Side-chain swaps in a nanobody designed against a DUF551 domain-containing protein

The target was a DUF551 domain-containing protein: MTEQTFKIKPIDVPGDLDSYWFHPDIAKHDTITDGAEHYTNEQWLQLKKNLGIEIIYDHWDYQDIPEIPSDDSADWSNWKPVPPEEGLFLIAAYDTEDGPVLWWAKEKEEG

The starting nanobody, numbered sequentially along the chain as was the target, was: QVQLVESGGGLVQPGRSLRLSCAASGYTVSNYRNAWYRQAPGKQRELVASIYKGGRTKYADSVKGRFTISRDNGKNTVYLQMNSLKPEDTAVYYCNVFAPDYWGQGTQVTVSS

Predicted structure:
């Protein structure tokens, strides 16, 4: 049985992440959690399969991001995250109680 | 590829110390947040300690003042120093990066008289 797989692709990232941004194709494949921000381990693995990618979960400390004002931590307009490695593209950026989280994706075009 | 290998667990008496090591390969430990988690039988995996890119650390309340997370960037290794161990610290300890994806195999820590 042949299984078709979708592959999420890079898009232009908004100039202002606004402390909440998700690649539009993630919402199409997040029906497992109905848009919840909390994934079980099984749901996370299924999301990666649905998107056809590997995801780097890049969790920051706000104190390491001087571009985000300490007196307005929702203002991400000056933060332009740089991929930590070649071949990565951003697919999500959001706030948590423990600091900002970025998801970096890598296309699986070479196995 | 990313690999995490824990070592340093064992059976110890209450009040003693252990140091866990997590040898990382396939990524640079100083470029990302690294963490230690633990899981006791029949319980959920819980965060024990984190070390962020800038070197700041955070700890679960149950281990503050007793446990210390650190890293040696030259050896690409993350450590957990565990002092004043209690029976409640008995668990399999896992190092982690890119939660929820990359975990070590775990190392057993048993604190019993």
């Amino acid at each position: 049985m042949t299984e078709q797989t979708f592959k999420i692709k890079p898009i232009d990232v908004p100039g202002d992440l606004d402390s909440y941004w998700f690649h539009p194709d993630i919402a199409k494949h997040d029906t497992i959690t109905d848009g919840a921000e909390h994934y079980t381990n099984e749901q996370w693995l299924q999301l990666k399969k649905n998107l056809g990618i590997e995801i780097i979960y890049d969790h920051w400390d706000y104190q390491d991001i001087p571009e985000i004002p300490s007196d307005d931590s929702a203002d991400w307009s000056n933060w332009k995250p740089v991929p930590p490695e070649e071949g990565l593209f951003l697919i999500a950026a959001y706030d948590t109680e423990d600091g900002p989280v970025l998801w970096w994706a890598k296309e699986k075009e070479e196995g | 590829q990313v690999q995490l290998v824990e070592s340093g667990g064992g059976l110890v008496q209450p009040g003693r110390s252990l140091r866990l090591s997590c040898a990382a390969s396939g990524y640079t430990v100083s470029n990302y947040r690294n963490a230690w988690y633990r899981q006791a039988p029949g319980k959920q995996r819980e965060l024990v300690a984190s070390i962020y890119k800038g070197g700041r650390t955070k700890y679960a309340d149950s281990v503050k003042g007793r446990f210390t997370i650190s890293r040696d960037n030259g050896k690409n290794t993350v450590y957990l120093q565990m002092n004043s161990l209690k029976p409640e610290d008995t668990a399999v300890y896992y190092c982690n990066v890119f939660a929820p994806d990359y975990w070590g195999q775990g190392t057993q820590v048993t604190v019993s008289s």

All structures and binding outcomes came from prediction, and none was measured.

The first mutant combined Y32N, K58L and F98P. In the starting binder, which served as the reference, CDR1 residue Y32 lay against target I56 and P84 and hydrogen-bonded to E85, CDR2 residue K58 grazed target D98, and CDR3 residue F98 rested on target I56 and Y57. The calculation disfavored the mutant and could not place it reliably on the target. Removing both aromatic rings around I56 was a plausible cause, although no swap was isolated.

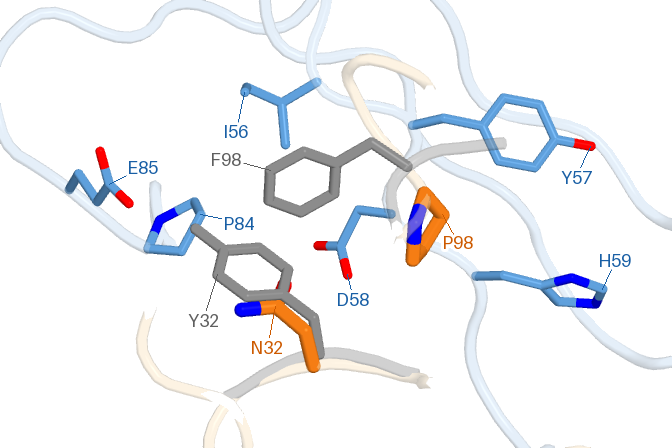
Y32N and F98P, laid onto the reference pose near target I56, Y57, P84 and E85, with old side chains in gray, new ones in orange and target residues in blue. Each close-up shows one of several predicted models, with close polar atoms joined by dashes; only those that persist from model to model count as bonds in the text.

Y52F, G54A and F98I were tried next. In CDR2, Y52 contacted target W60 and D61 and hydrogen-bonded to the D98 backbone, while the G54 backbone bonded to target D64; F98 touched target I56 and Y57. This mutant underperformed in silico, and its binding mode was uncertain. The missing hydroxyl, a less flexible CDR2 turn or the loss of the ring at 98 could each have contributed.

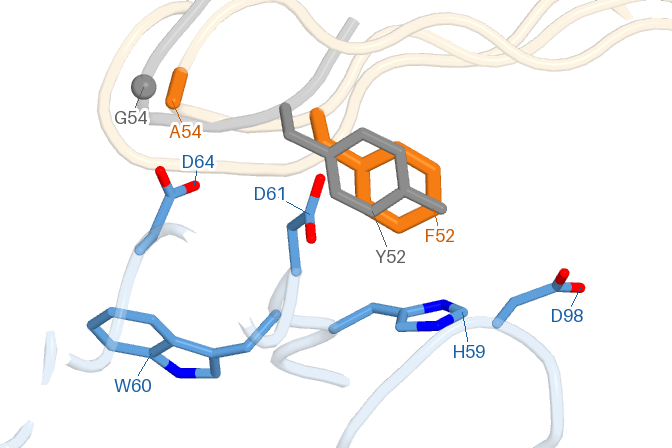
Y52F and G54A beside target W60, D61, D64 and D98.

F98L and D101M altered CDR3, where F98 met target I56 and Y57, and D101 formed a hydrogen bond to target W44 and a salt bridge to K48. The pair was disfavored by the calculation. No dependable complex emerged, but methionine lacks the carboxylate that engaged the target helix, which may have accounted for part of the loss.

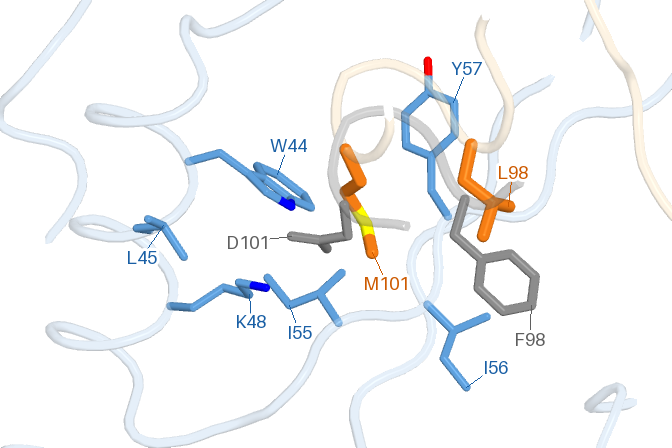
D101M and F98L with target W44, K48, I56 and Y57.

The single swap Y52V replaced the tyrosine that lay against target W60 and D61 and bonded to the D98 backbone. It underperformed the reference in silico, with no well-defined placement. A short, branched valine probably could not cover the surface that the aromatic side chain had reached.

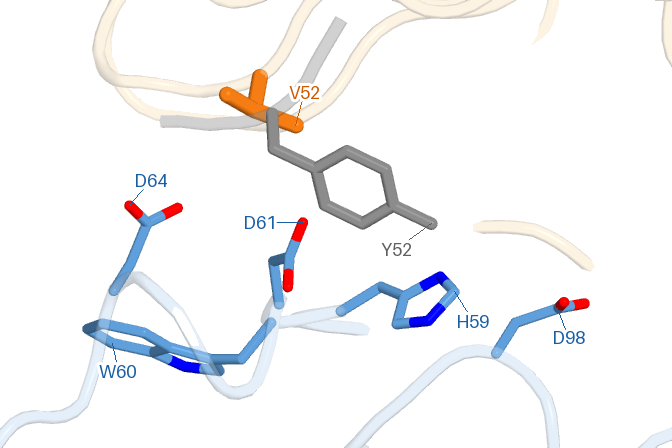
Y52V near target H59, W60, D61 and D98.

K53H changed a CDR2 lysine that formed a salt bridge with target D58 and leaned on W60. The calculation favored this mutant, which became the reference. H53 kept the W60 contact and hydrogen-bonded to both D58 and W60, suggesting that a compact polar ring suited this spot better than a flexible cation. Elsewhere, binder N31 gained contact with target P84, including a hydrogen bond to its backbone, and binder K58 gained a salt bridge to target D61. Y52 lost its bond to target D98.

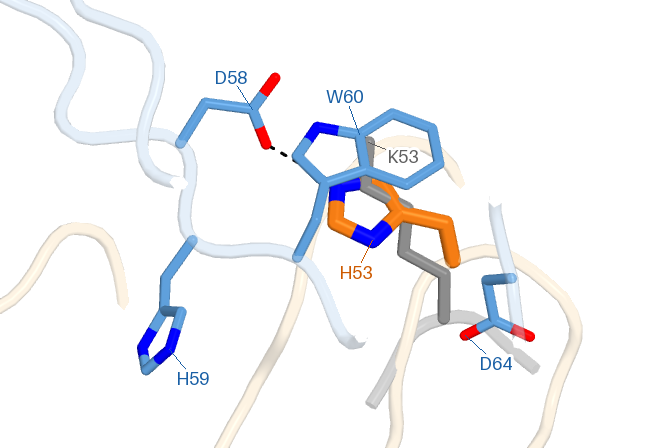
K53H with target D58, H59, W60 and D64.

N31S, R56S and A99G were then introduced together. In the reference, N31 engaged target P84, R56 lay against and hydrogen-bonded to target Q63, and A99 only brushed target Y57. The mutant outperformed the reference in silico, and all three swaps were carried forward alongside H53. S56 hydrogen-bonded to target D61 and D64, S31 made no persistent contact, G99 remained marginal, and Y52 gained contact with target H59. A small hydroxyl fitting beside the two aspartates was the most evident explanation, but its effect could not be separated from those of the other swaps.

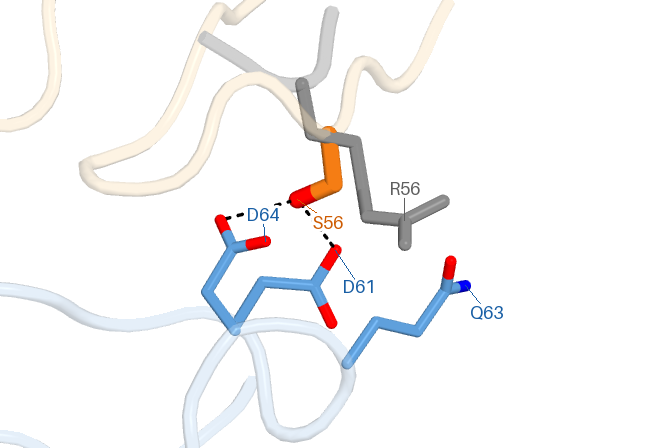
R56S beside target D61, Q63 and D64.

The next mutant carried Y32D and F98Y. Y32 now rested on target I56, D58 and P84 and bonded to E85, while F98 touched target I56. The calculation strongly disfavored the pair. The binder shifted, bringing D32 against target Y57 and Y98 against target Y57, H59 and V101. Binder S31 and R33 found new contacts, but H53, G54 and S56 lost their hydrogen bonds to target W60, D64 and D61, respectively. An aspartate may have been repelled by target D58 and E85, or the added hydroxyl at 98 may have encouraged the move.

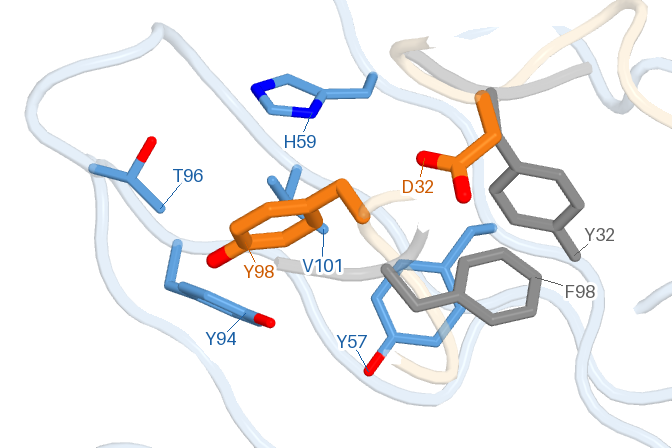
Y32D and F98Y near target Y57, H59 and V101, with the reference binder laid onto the mutant's pose.

Y32M, R33K and G54E affected the tyrosine beside target I56 and P84, an arginine lying on target H59, and the glycine whose backbone bonded to target D64. This combination underperformed by a wide margin in silico, leaving no trustworthy geometry. Lost flat packing surfaces in CDR1 and a new negative charge near D64 were both possible causes.

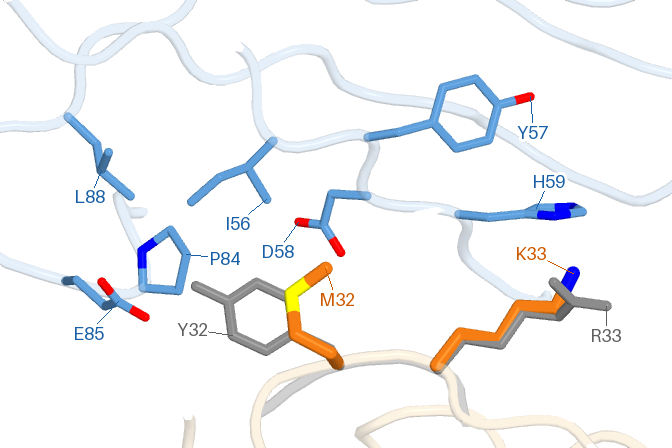
Y32M and R33K, laid onto the reference pose near target I56, H59, P84 and E85.

Y32S was paired with Y52F. The first tyrosine contacted target I56, D58, P84 and E85, and the second lay along target H59, W60 and D61. The mutant was heavily disfavored by the calculation and could not be positioned with confidence. Serine removed a whole ring whereas phenylalanine removed only a hydroxyl, making Y32S the likelier cause on chemical grounds.

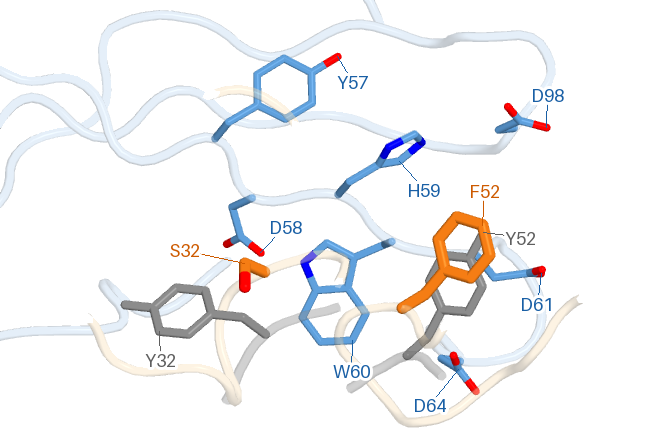
Y52F and Y32S with target D58, H59, W60 and D61.

G55F and F98Y enlarged a CDR2 glycine that skimmed target D64 and the CDR3 phenylalanine on target I56. In silico, the mutant greatly underperformed the reference. Its contacts were unresolved, so the cause remained open. A bulky residue might have distorted the glycine-rich turn, although F98Y had also been present in an earlier large loss.

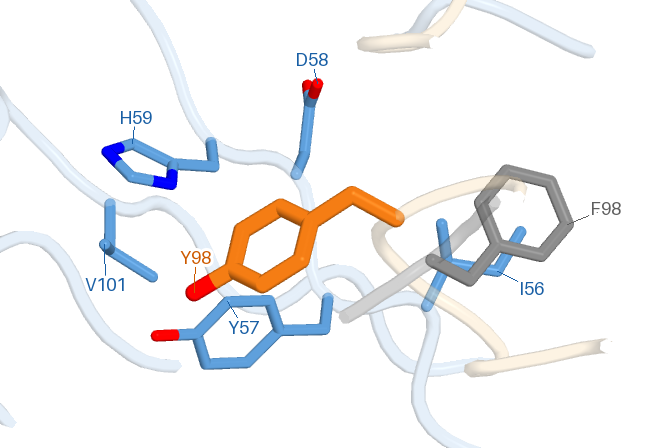
F98Y, laid onto the reference pose near target I56, Y57, H59 and V101.

Another mutant combined Y32F, H53K and G54R. All three original residues made hydrogen bonds to the target: Y32 to E85, H53 to D58 and W60, and G54, through its backbone, to D64. The calculation strongly disfavored the set and gave no reliable arrangement. The swaps removed the tyrosine hydroxyl and the imidazole and restricted the turn, so several polar contacts may have been disturbed at once.

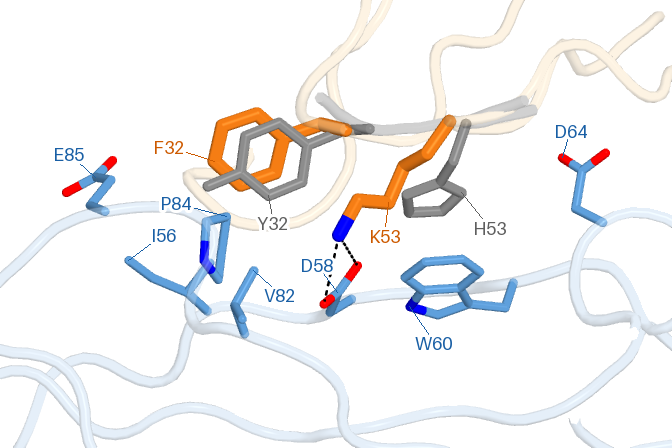
Y32F and H53K among target I56, D58, W60, P84 and E85.

Y52F, H53Y and D101S followed. Y52 covered target H59 through D61, H53 bonded to target D58 and W60, and D101 engaged target W44 and K48. The mutant underperformed markedly in silico, and its orientation was undetermined. Tyrosine may have been too large to reproduce the histidine's bonds, and serine could not have retained the salt bridge to K48.

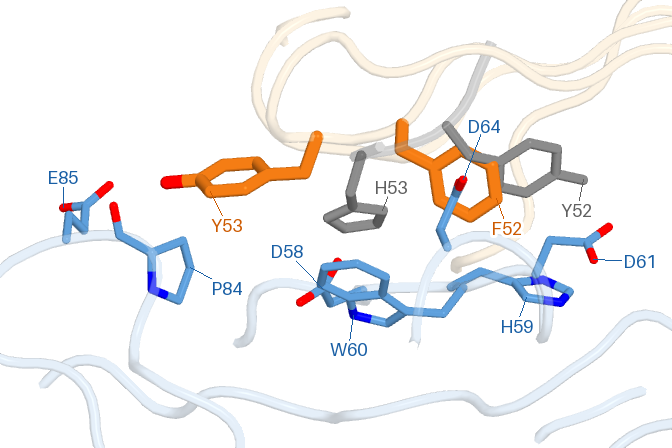
Y52F and H53Y beside target D58, H59, W60 and D61.

Y32F, R33S and P100H changed the tyrosine bonded to target E85, the arginine on target H59, and a CDR3 proline set against target W44 and Y57. The calculation disfavored this mutant by a large margin. Without a credible complex, the loss could not be assigned to one swap, though a second poor result involving Y32F was consistent with a role for that hydroxyl.

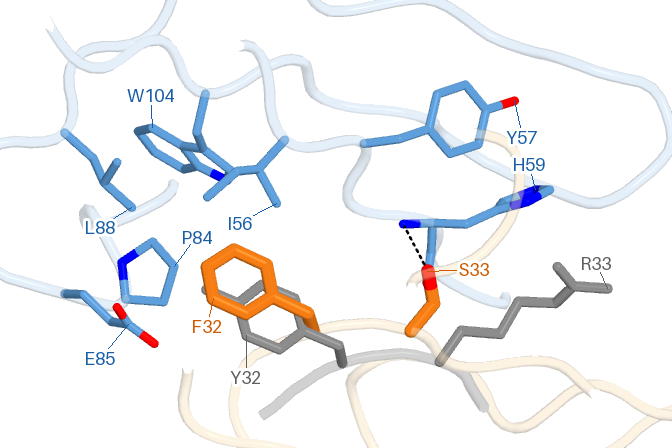
Y32F and R33S near target I56, H59, P84 and E85.

H53K alone restored the starting lysine in place of the histidine that bonded to target D58 and W60. The reversion was strongly disfavored by the calculation, with no secure placement. It isolated position 53 and showed that histidine still mattered with S31, S56 and G99 present. The ring's shape and hydrogen-bonding geometry apparently counted for more than a full positive charge beside D58.

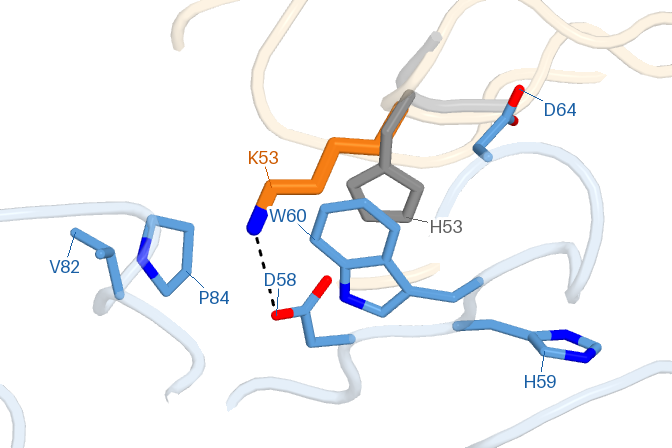
H53K with target D58, H59, W60 and D64.

G54E was also tested alone, at the glycine whose backbone bonded to target D64. It underperformed severely in silico and yielded no convincing binding mode. Glutamate may have been repelled by target D61 and D64, or the turn may have needed a conformation accessible mainly to glycine. The latter would also fit the alanine and arginine mutants, although both carried other swaps.

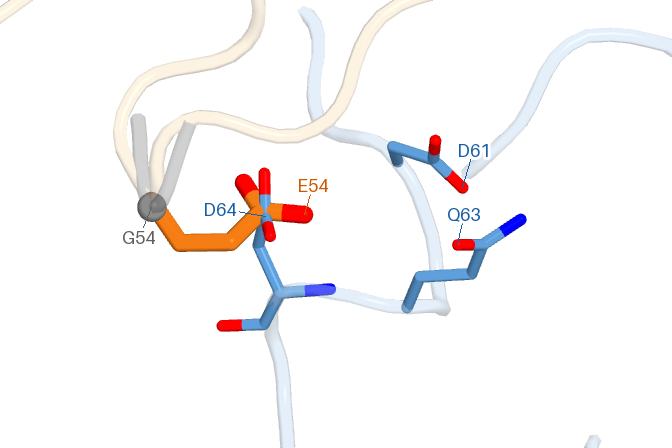
G54E, laid onto the reference pose near target D61, Q63 and D64.

R33V and H53W replaced the arginine contacting target H59 and the histidine engaging target D58 and W60. The calculation heavily disfavored the mutant and left its contacts uncertain. Tryptophan was possibly too bulky for the histidine's site and lacked its acceptor nitrogen, while valine may have been too short to reach H59.

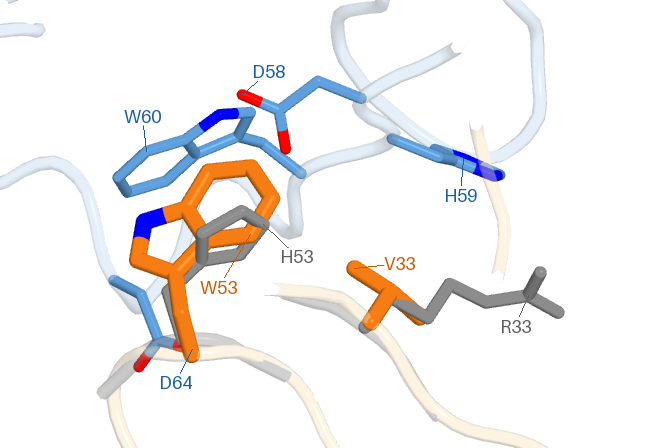
H53W and R33V, laid onto the reference pose near target D58, H59 and W60.

Y52F was then combined with P100N. Y52 lay along target H59, W60 and D61, and P100 sat against target W44 and Y57. This mutant outperformed the reference in silico and replaced it. F52 kept the tyrosine's contacts, N100 exchanged the proline's packing for a hydrogen bond to target N41, and the backbones of binder H53 and G55 gained bonds to target D64. The gain may have reflected the new bond to the helix, a better-seated CDR2, or both. The result also suggested that earlier mutants containing Y52F had suffered mainly from their accompanying swaps.

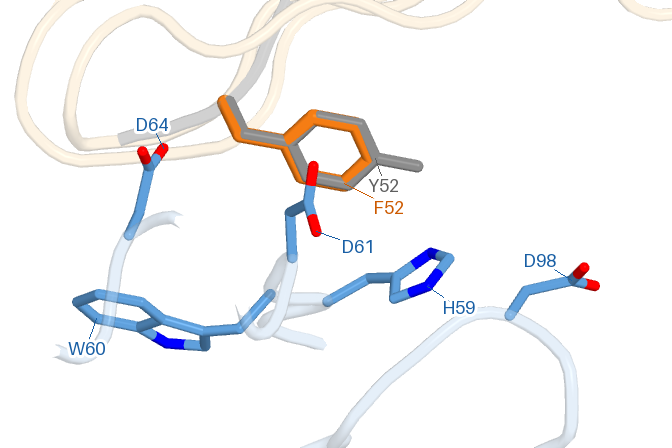
Y52F alongside target H59, W60, D61 and D64.

That mutant was the best design overall, carrying N31S, Y52F, K53H, R56S, A99G and P100N. It far outperformed the starting nanobody in silico, although confidence in its predicted interface was only moderate. Its sequence was: QVQLVESGGGLVQPGRSLRLSCAASGYTVSSYRNAWYRQAPGKQRELVASIFHGGSTKYADSVKGRFTISRDNGKNTVYLQMNSLKPEDTAVYYCNVFGNDYWGQGTQVTVSS

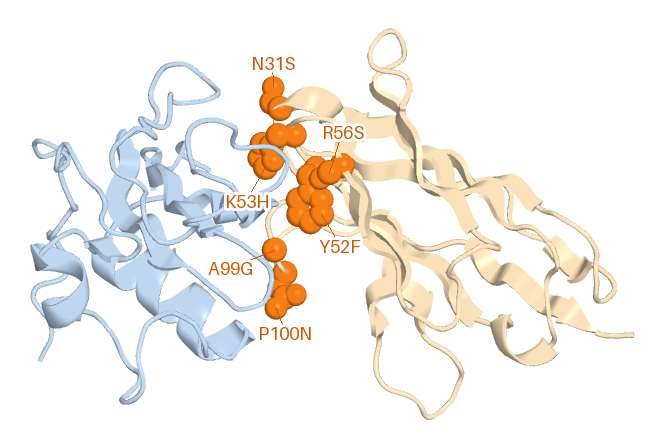
The whole final complex, with the target in pale blue, the binder in pale orange and side chains that differ from the start as orange spheres.

Taken together, the predictions favored a binder whose CDR2 met the acidic target stretch from D58 to D64 with rings, small residues and hydrogen bonds. Histidine at binder position 53, bonded to target D58 and W60, had the most direct support. The preferred loop also had an aromatic ring at 52 against target H59, W60 and D61, glycines at 54 and 55 presenting their backbones to D64, serine at 56 bonded to D61 and D64, and lysine at 58 paired with D61. In CDR1, the best design kept tyrosine at 32, with its ring on target I56 and P84 and a bond to E85, and arginine at 33 against H59. CDR3 supplied phenylalanine at 98 for target I56, asparagine at 100 for N41, and aspartate at 101 for W44 and K48. Support for positions other than 52, 53 and 54 came only from modelled contacts and combined swaps.

The predictions argued against valine at binder position 52, lysine at 53 and glutamate at 54, each of which was disfavored alone. With less certainty, they also argued against larger rings at 53, side chains added to the glycine turn, and replacement of Y32, R33, F98 or D101. Although the site was acidic, the calculation favored well-placed hydrogen-bonding groups at 53 and 56 over the long cationic side chains that had started there.